Q: The target is the biopolymer transport protein ExbD/TolR from Pleionea mediterranea.

Target sequence: MSPLTKSSKPSGESKSLVIRISTGDLVSLDGRDVAISAIAANVQTWRVKNPESSVVLLTDPGASTSSLVKVADGVRQAGVFDIKISPMQ

Starting binder: MSKKLKKKARKVLRKMRRIKEKMERKLEKLKEDDDKTEELKRLLRFLEIMRDQLKREAESSNDEKEFEEFLEHIERKLEQMEKEIEKA

This is the structural model for those sequences.
């Protein structure tokens, strides 16, 4: 009879997913290039591990408003409404 | 947060309200299935995101430099949105 194992449950992570938006519709997610059309799917996948997390949109000075709006909308489609827009220095 | 920065934030909020009203008037003129209708609705949702963040950070900002940069970023985006609205 094996001894009782103690339960190991990781604490909830309060990690934000970082999406960077650059000039020319270039978008990266955690440092990986991602098409704007794939943002919703990628955020949904990330949420599986991080269900209570938020998204930070890092925007370069030259990022177009159209790209930012489309990315933000994709994030909302994935079910994340806690969105922070952070301009790059 | 400094009173100057709070005053700037209120000025930006007023501009957001004016732009929201302009988009709403434009939407009243468009048919439900017009391509511009969906574009304007996306812009309105985005405007709400920016306004909500501005209000949260105005009350609890930890970094005045970052908040000021955010306000300047918002102002540039609002100008771009106004141009998009006027293009029809």
């Amino acid at each position: 009879m094996s001894p009782l194992t103690k339960s190991s449950k990781p604490s909830g992570e309060s990690k934000s997913l970082v999406i960077r938006i650059s000039t020319g519709d270039l978008v990266s997610l955690d440092g990986r290039d991602v098409a704007i059309s794939a943002i919703a799917a990628n955020v949904q996948t990330w949420r599986v591990k991080n269900p209570e997390s938020s998204v930070v949109l890092l925007t370069d000075p030259g990022a177009s408003t159209s790209s930012l709006v489309k990315v933000a909308d994709g994030v909302r489609q994935a079910g994340v409404f806690d969105i922070k827009i952070s301009p790059m220095q | 947060m400094s009173k100057k920065l709070k005053k700037k934030a209120r000025k930006v909020l007023r501009k957001m309200r004016r732009i929201k009203e302009k988009m709403e008037r434009k939407l009243e003129k468009l048919k439900e299935d017009d391509d511009k209708t969906e574009e304007l609705k996306r812009l309105l949702r985005f405007l709400e995101i920016m306004r909500d963040q501005l209000k949260r950070e105005a009350e609890s900002s930890n970094d005045e430099k970052e908040f000021e940069e955010f306000l300047e970023h918002i102002e540039r985006k609002l100008e771009q949105m106004e141009k998009e609205i006027e293009k029809a």

A: Every structure here is computed, and every verdict on binding is a prediction from a modeled interface score, not a measurement.

Q: The first round changes the binder's Q to E at position 53, in helix 2. The glutamine lies against target K84 and I85 and hydrogen-bonds to the I85 backbone. What happens?

A: The edit is predicted to impair binding severely. No reliable bound arrangement emerges, possibly because glutamate lacks the amide that can donate a hydrogen bond to the backbone.

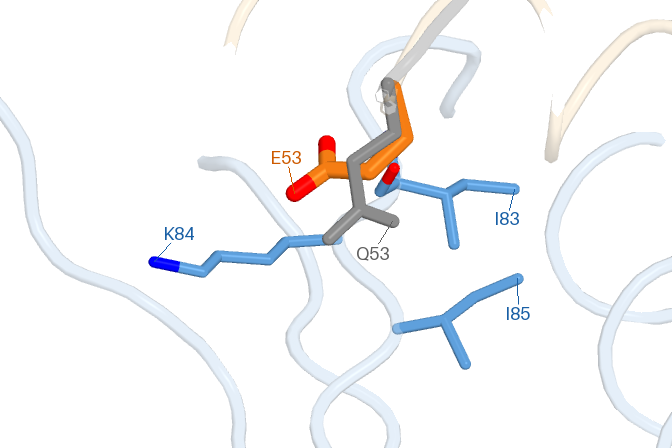
Q to E at position 53, with the old side chain in gray, the new in orange, and target I83, K84 and I85 in blue. These views use one predicted model apiece and draw its polar contacts as dashes; the discussion ignores those that don't recur across predictions.

Q: What about F to L at position 70, in helix 3, where the ring only grazes target I85 and P87?

A: The score is essentially level, so the working design keeps F70. Leucine still brushes target I85, suggesting that such light contact doesn't require a ring.

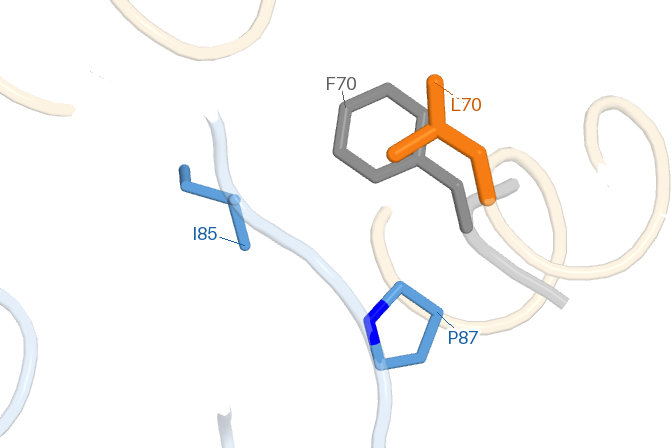
F to L at position 70, beside target I85 and P87.

Q: Binder F46, in helix 2, rests on target L68, V69, A72 and I85. How does F to I at position 46 fare?

A: It is far inferior by the score, and the binder can't be placed with confidence. Isoleucine is hydrophobic too, but its shorter, branched shape probably can't span this nonpolar patch between the target's helix and strand.

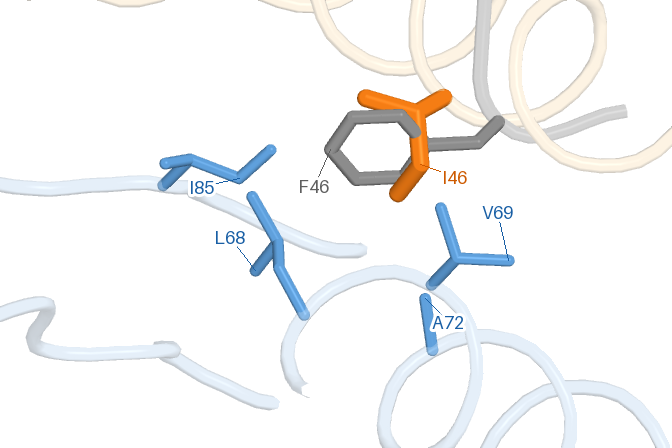
F to I at position 46, with target L68, V69, A72 and I85.

Q: And Q to F at position 53, replacing the glutamine bonded to the backbone of target I85?

A: Affinity is expected to fall sharply. The modeled complex is uncertain, but a ring can't supply that hydrogen bond, and nonpolar bulk seems no substitute.

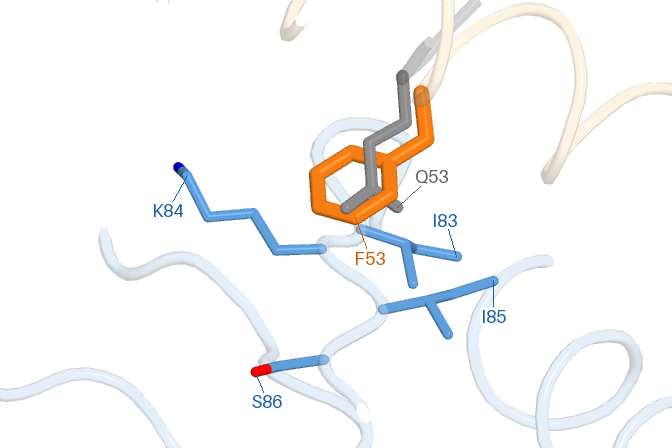
Q to F at position 53, with target I83, K84, I85 and S86.

Q: Binder R42, in helix 2, leans on target V69 and D73. What comes of R to Y at position 42?

A: This is predicted to impair binding greatly, and no trustworthy placement remains. A flexible, positive side chain may suit the target's acidic D73 better than a stiff, neutral ring.

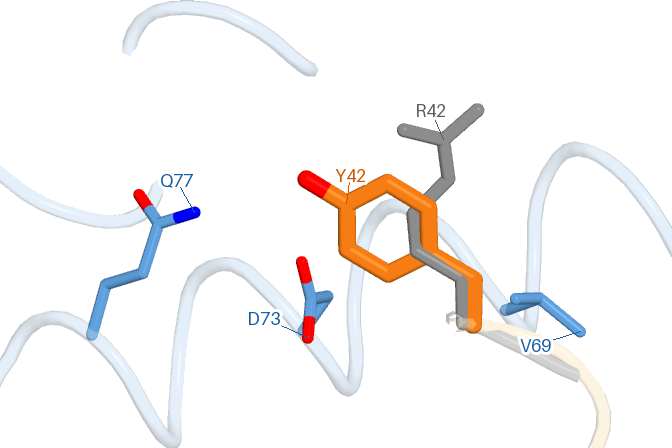
R to Y at position 42, overlaid on the earlier design's pose, with target V69, D73 and Q77.

Q: How about F to V at position 46, where the ring covers the patch around target L68 and V69?

A: A large loss of affinity is expected. The binder's position becomes unclear, plausibly because valine is too small to fill the ring's space.

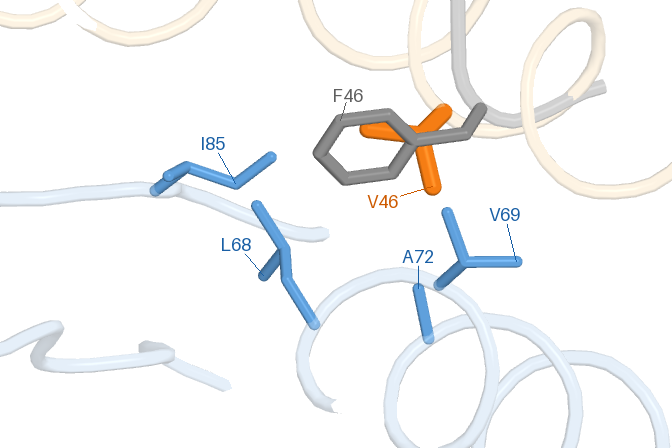
F to V at position 46, with target L68, V69, A72 and I85.

Q: The next round makes R to L at position 56, in helix 2. The arginine just skims target D82 and I83. What follows?

A: The variant is inferior by the score, so R56 stays. Leucine makes no lasting target contact, although binder Q80 gains a hydrogen bond to the backbone of target T65. Losing a positive charge near target D82 may be the cost.

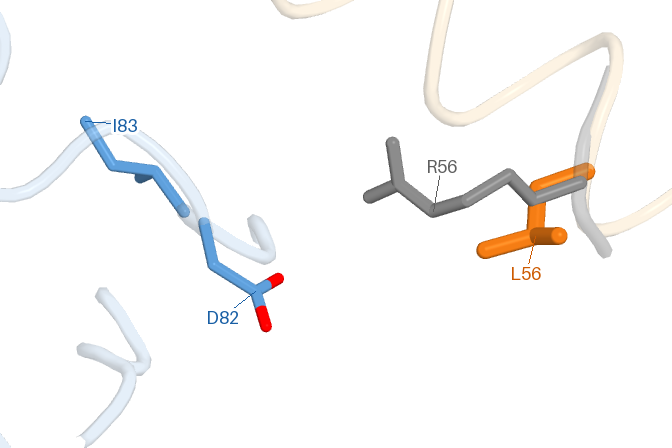
R to L at position 56, with target D82 and I83.

Q: What does F to R at position 46 do, replacing the ring on the target's nonpolar patch?

A: Predicted binding is badly impaired, with no dependable bound structure. Arginine has length, but burying its charge among hydrophobic side chains is probably too costly.

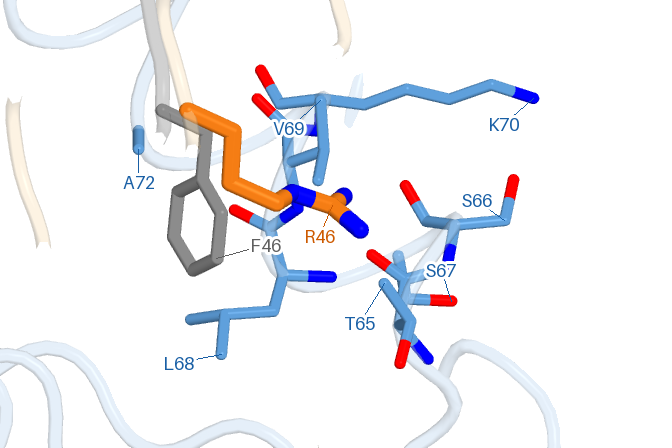
F to R at position 46, overlaid on the earlier design's pose, with target T65 through K70 and A72.

Q: Binder E84, in helix 3, has no consistent contact with the target. What about E to M at position 84?

A: It is predicted to improve binding, and M84 joins the working design. Methionine settles against target T65 and S66, while binder K77 gains a hydrogen bond to target T65. An uncharged chain likely sheds water to pack there more easily than glutamate.

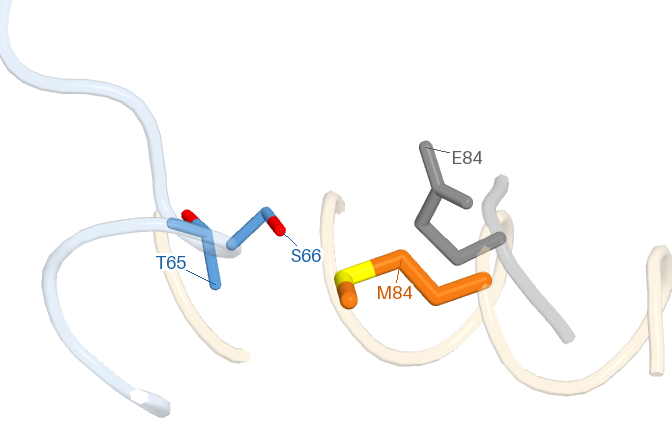
E to M at position 84, with target T65 and S66.

Q: In that design, binder H73 in helix 3 sits against target P87. How does H to M at position 73 compare?

A: Expected affinity is about unchanged, and H73 is retained. Methionine reaches target I85 as well as P87, and binder R45 is no longer near the like charge of target R76. Binder K77 loses its bond to target T65, however, so gains and losses may cancel.

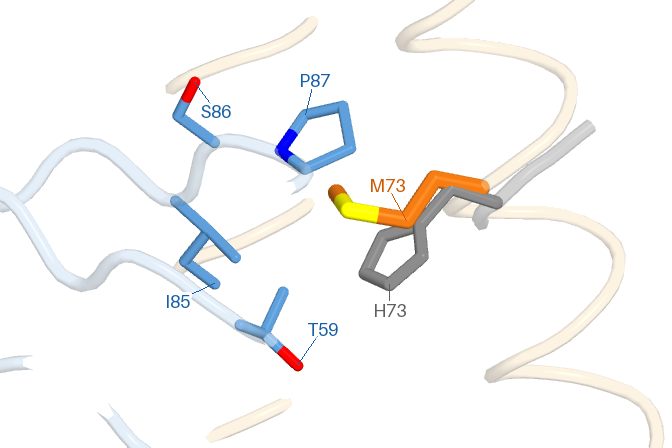
H to M at position 73, with target T59, I85, S86 and P87.

Q: And L to Y at position 43, in helix 2, where leucine touches target V69?

A: This one is superior by the score and is carried forward. Tyrosine meets both T65 and V69 on the target, and binder M81 also comes against T65. Meanwhile, binder K77 leaves target L68, and binder M84 leaves target T65 and S66. The larger ring may cover this helix better, though the reshuffling obscures the cause.

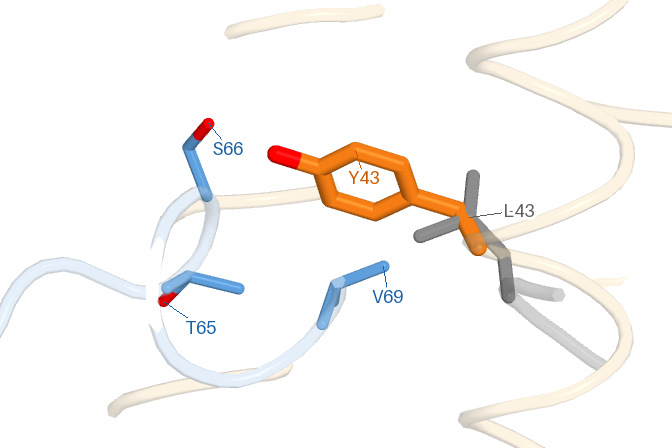
L to Y at position 43, with target T65, S66 and V69.

Q: Binder K77, in helix 3, contacts target T65 and hydrogen-bonds to the backbone of target A63. What does K to N at position 77 bring?

A: It is expected to enhance affinity, so the working design takes N77. Asparagine touches target T65 and hydrogen-bonds to it instead of A63. Binder H73 gains packing against target T59, while binder Q80 loses its hydrogen bond to target T65. A short amide may fit beside threonine more neatly than a long lysine.

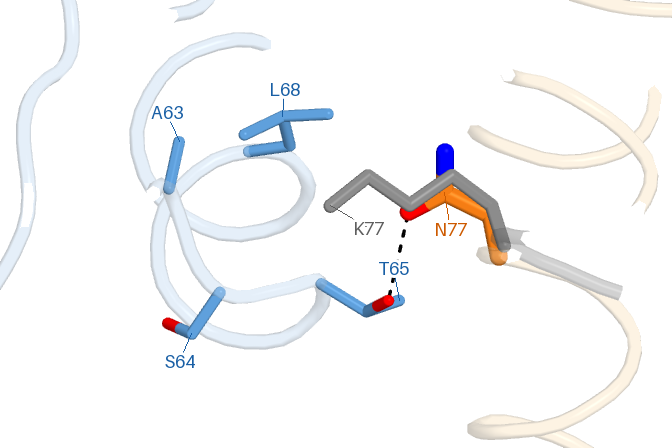
K to N at position 77, with target A63, S64, T65 and L68.

Q: What about M to L at position 1, a loop residue with no regular target contact?

A: Predicted binding hardly moves, and M1 stays. Leucine doesn't engage the target either, which presumably explains the result.

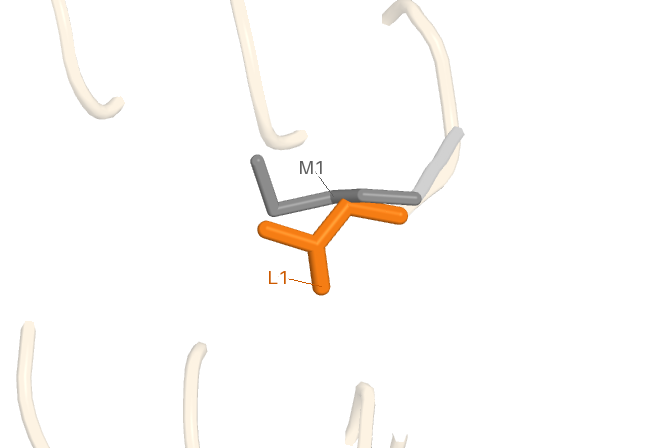
M to L at position 1, with the old binder overlaid on the new pose and no target residue near enough to draw.

Q: How does F to D at position 46 fare, given the ring's contacts with target L68, V69, A72 and I85?

A: By the score it is far inferior, and no convincing complex forms. Aspartate is both short and charged, likely a double mismatch for this patch.

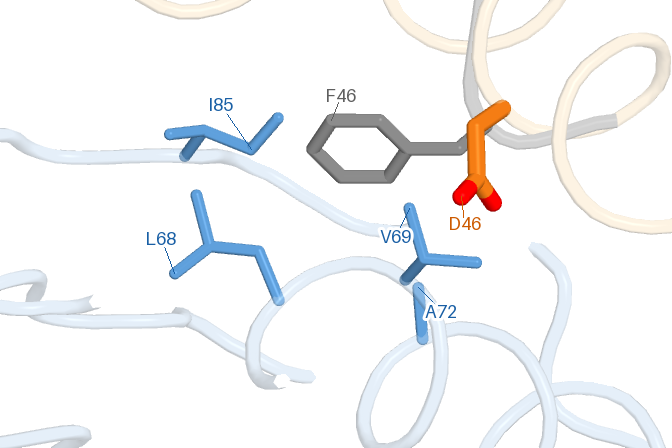
F to D at position 46, overlaid on the earlier design's pose, with target L68, V69, A72 and I85.

Q: Binder R42 now rests on target D73 alone. What happens with R to W at position 42?

A: The edit is expected to reduce affinity and isn't kept. Tryptophan lies against target K70 and D73, but binder Q80 loses touch with target T65. As with tyrosine, a ring may not compensate for the missing positive charge.

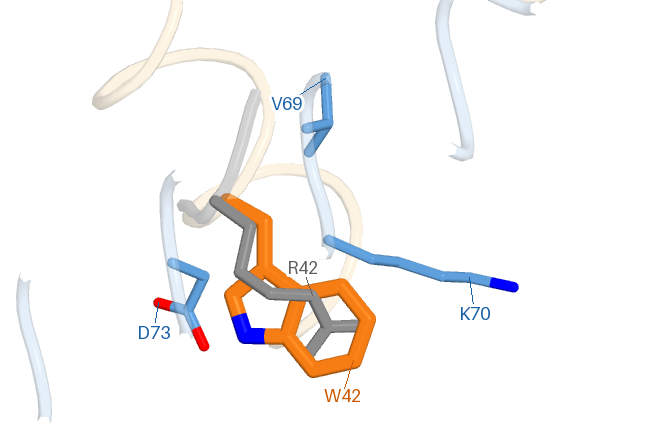
R to W at position 42, with target V69, K70 and D73.

Q: And Q to W at position 53, where glutamine still touches target K84 and I85 and bonds to the I85 backbone?

A: Binding is predicted to be heavily impaired. Tryptophan keeps only the packing on target I85, and binder M81 parts from target T65. The lost backbone hydrogen bond is again a likely cause.

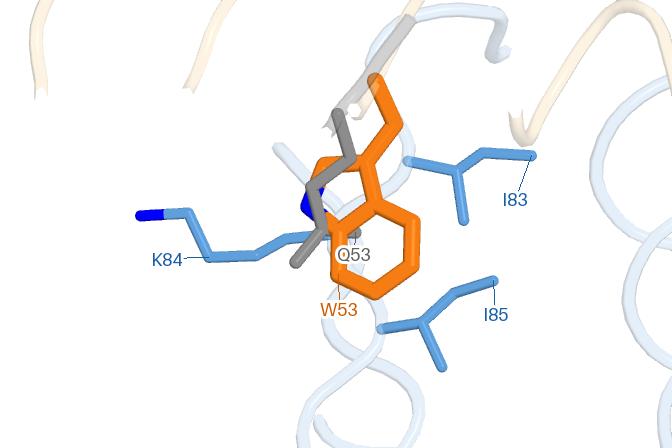
Q to W at position 53, with target I83, K84 and I85.

Q: Which design comes out best overall?

A: The working design carrying E to M at position 84, L to Y at position 43 and K to N at position 77. It is far superior to the start by the score, and its interface is modeled with confidence.

Final binder: MSKKLKKKARKVLRKMRRIKEKMERKLEKLKEDDDKTEELKRYLRFLEIMRDQLKREAESSNDEKEFEEFLEHIERNLEQMEKMIEKA

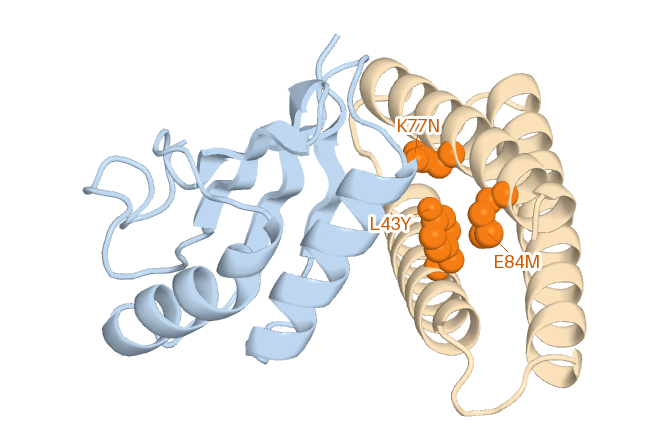
The final complex, with the target in pale blue, the binder in pale orange and the side chains that differ from the start as orange spheres.

Q: So what does this target want from a binder?

A: On binder helix 2, the predictions favor phenylalanine at 46, over target L68, V69, A72 and I85, and glutamine at 53, bonded to the target's I85 backbone. They also favor arginine at 42, beside target D73, and at 56, near target D82, plus tyrosine at 43, against target V69. Binder R45 forms a salt bridge with target D73 and binder I49 touches target I83, though neither is tested by an edit.

On helix 3, binder N77, Q80 and M81 gather around target T65, with a short hydrogen-bonding amide preferred to lysine at 77. Methionine is favored over glutamate at 84 when introduced, although its direct contacts don't persist. Positions 70 and 73 tolerate the nonpolar replacements tried.

The predictions argue against smaller or charged residues at 46, an acid or aromatic ring at 53, aromatic rings at 42, and leucine at 56.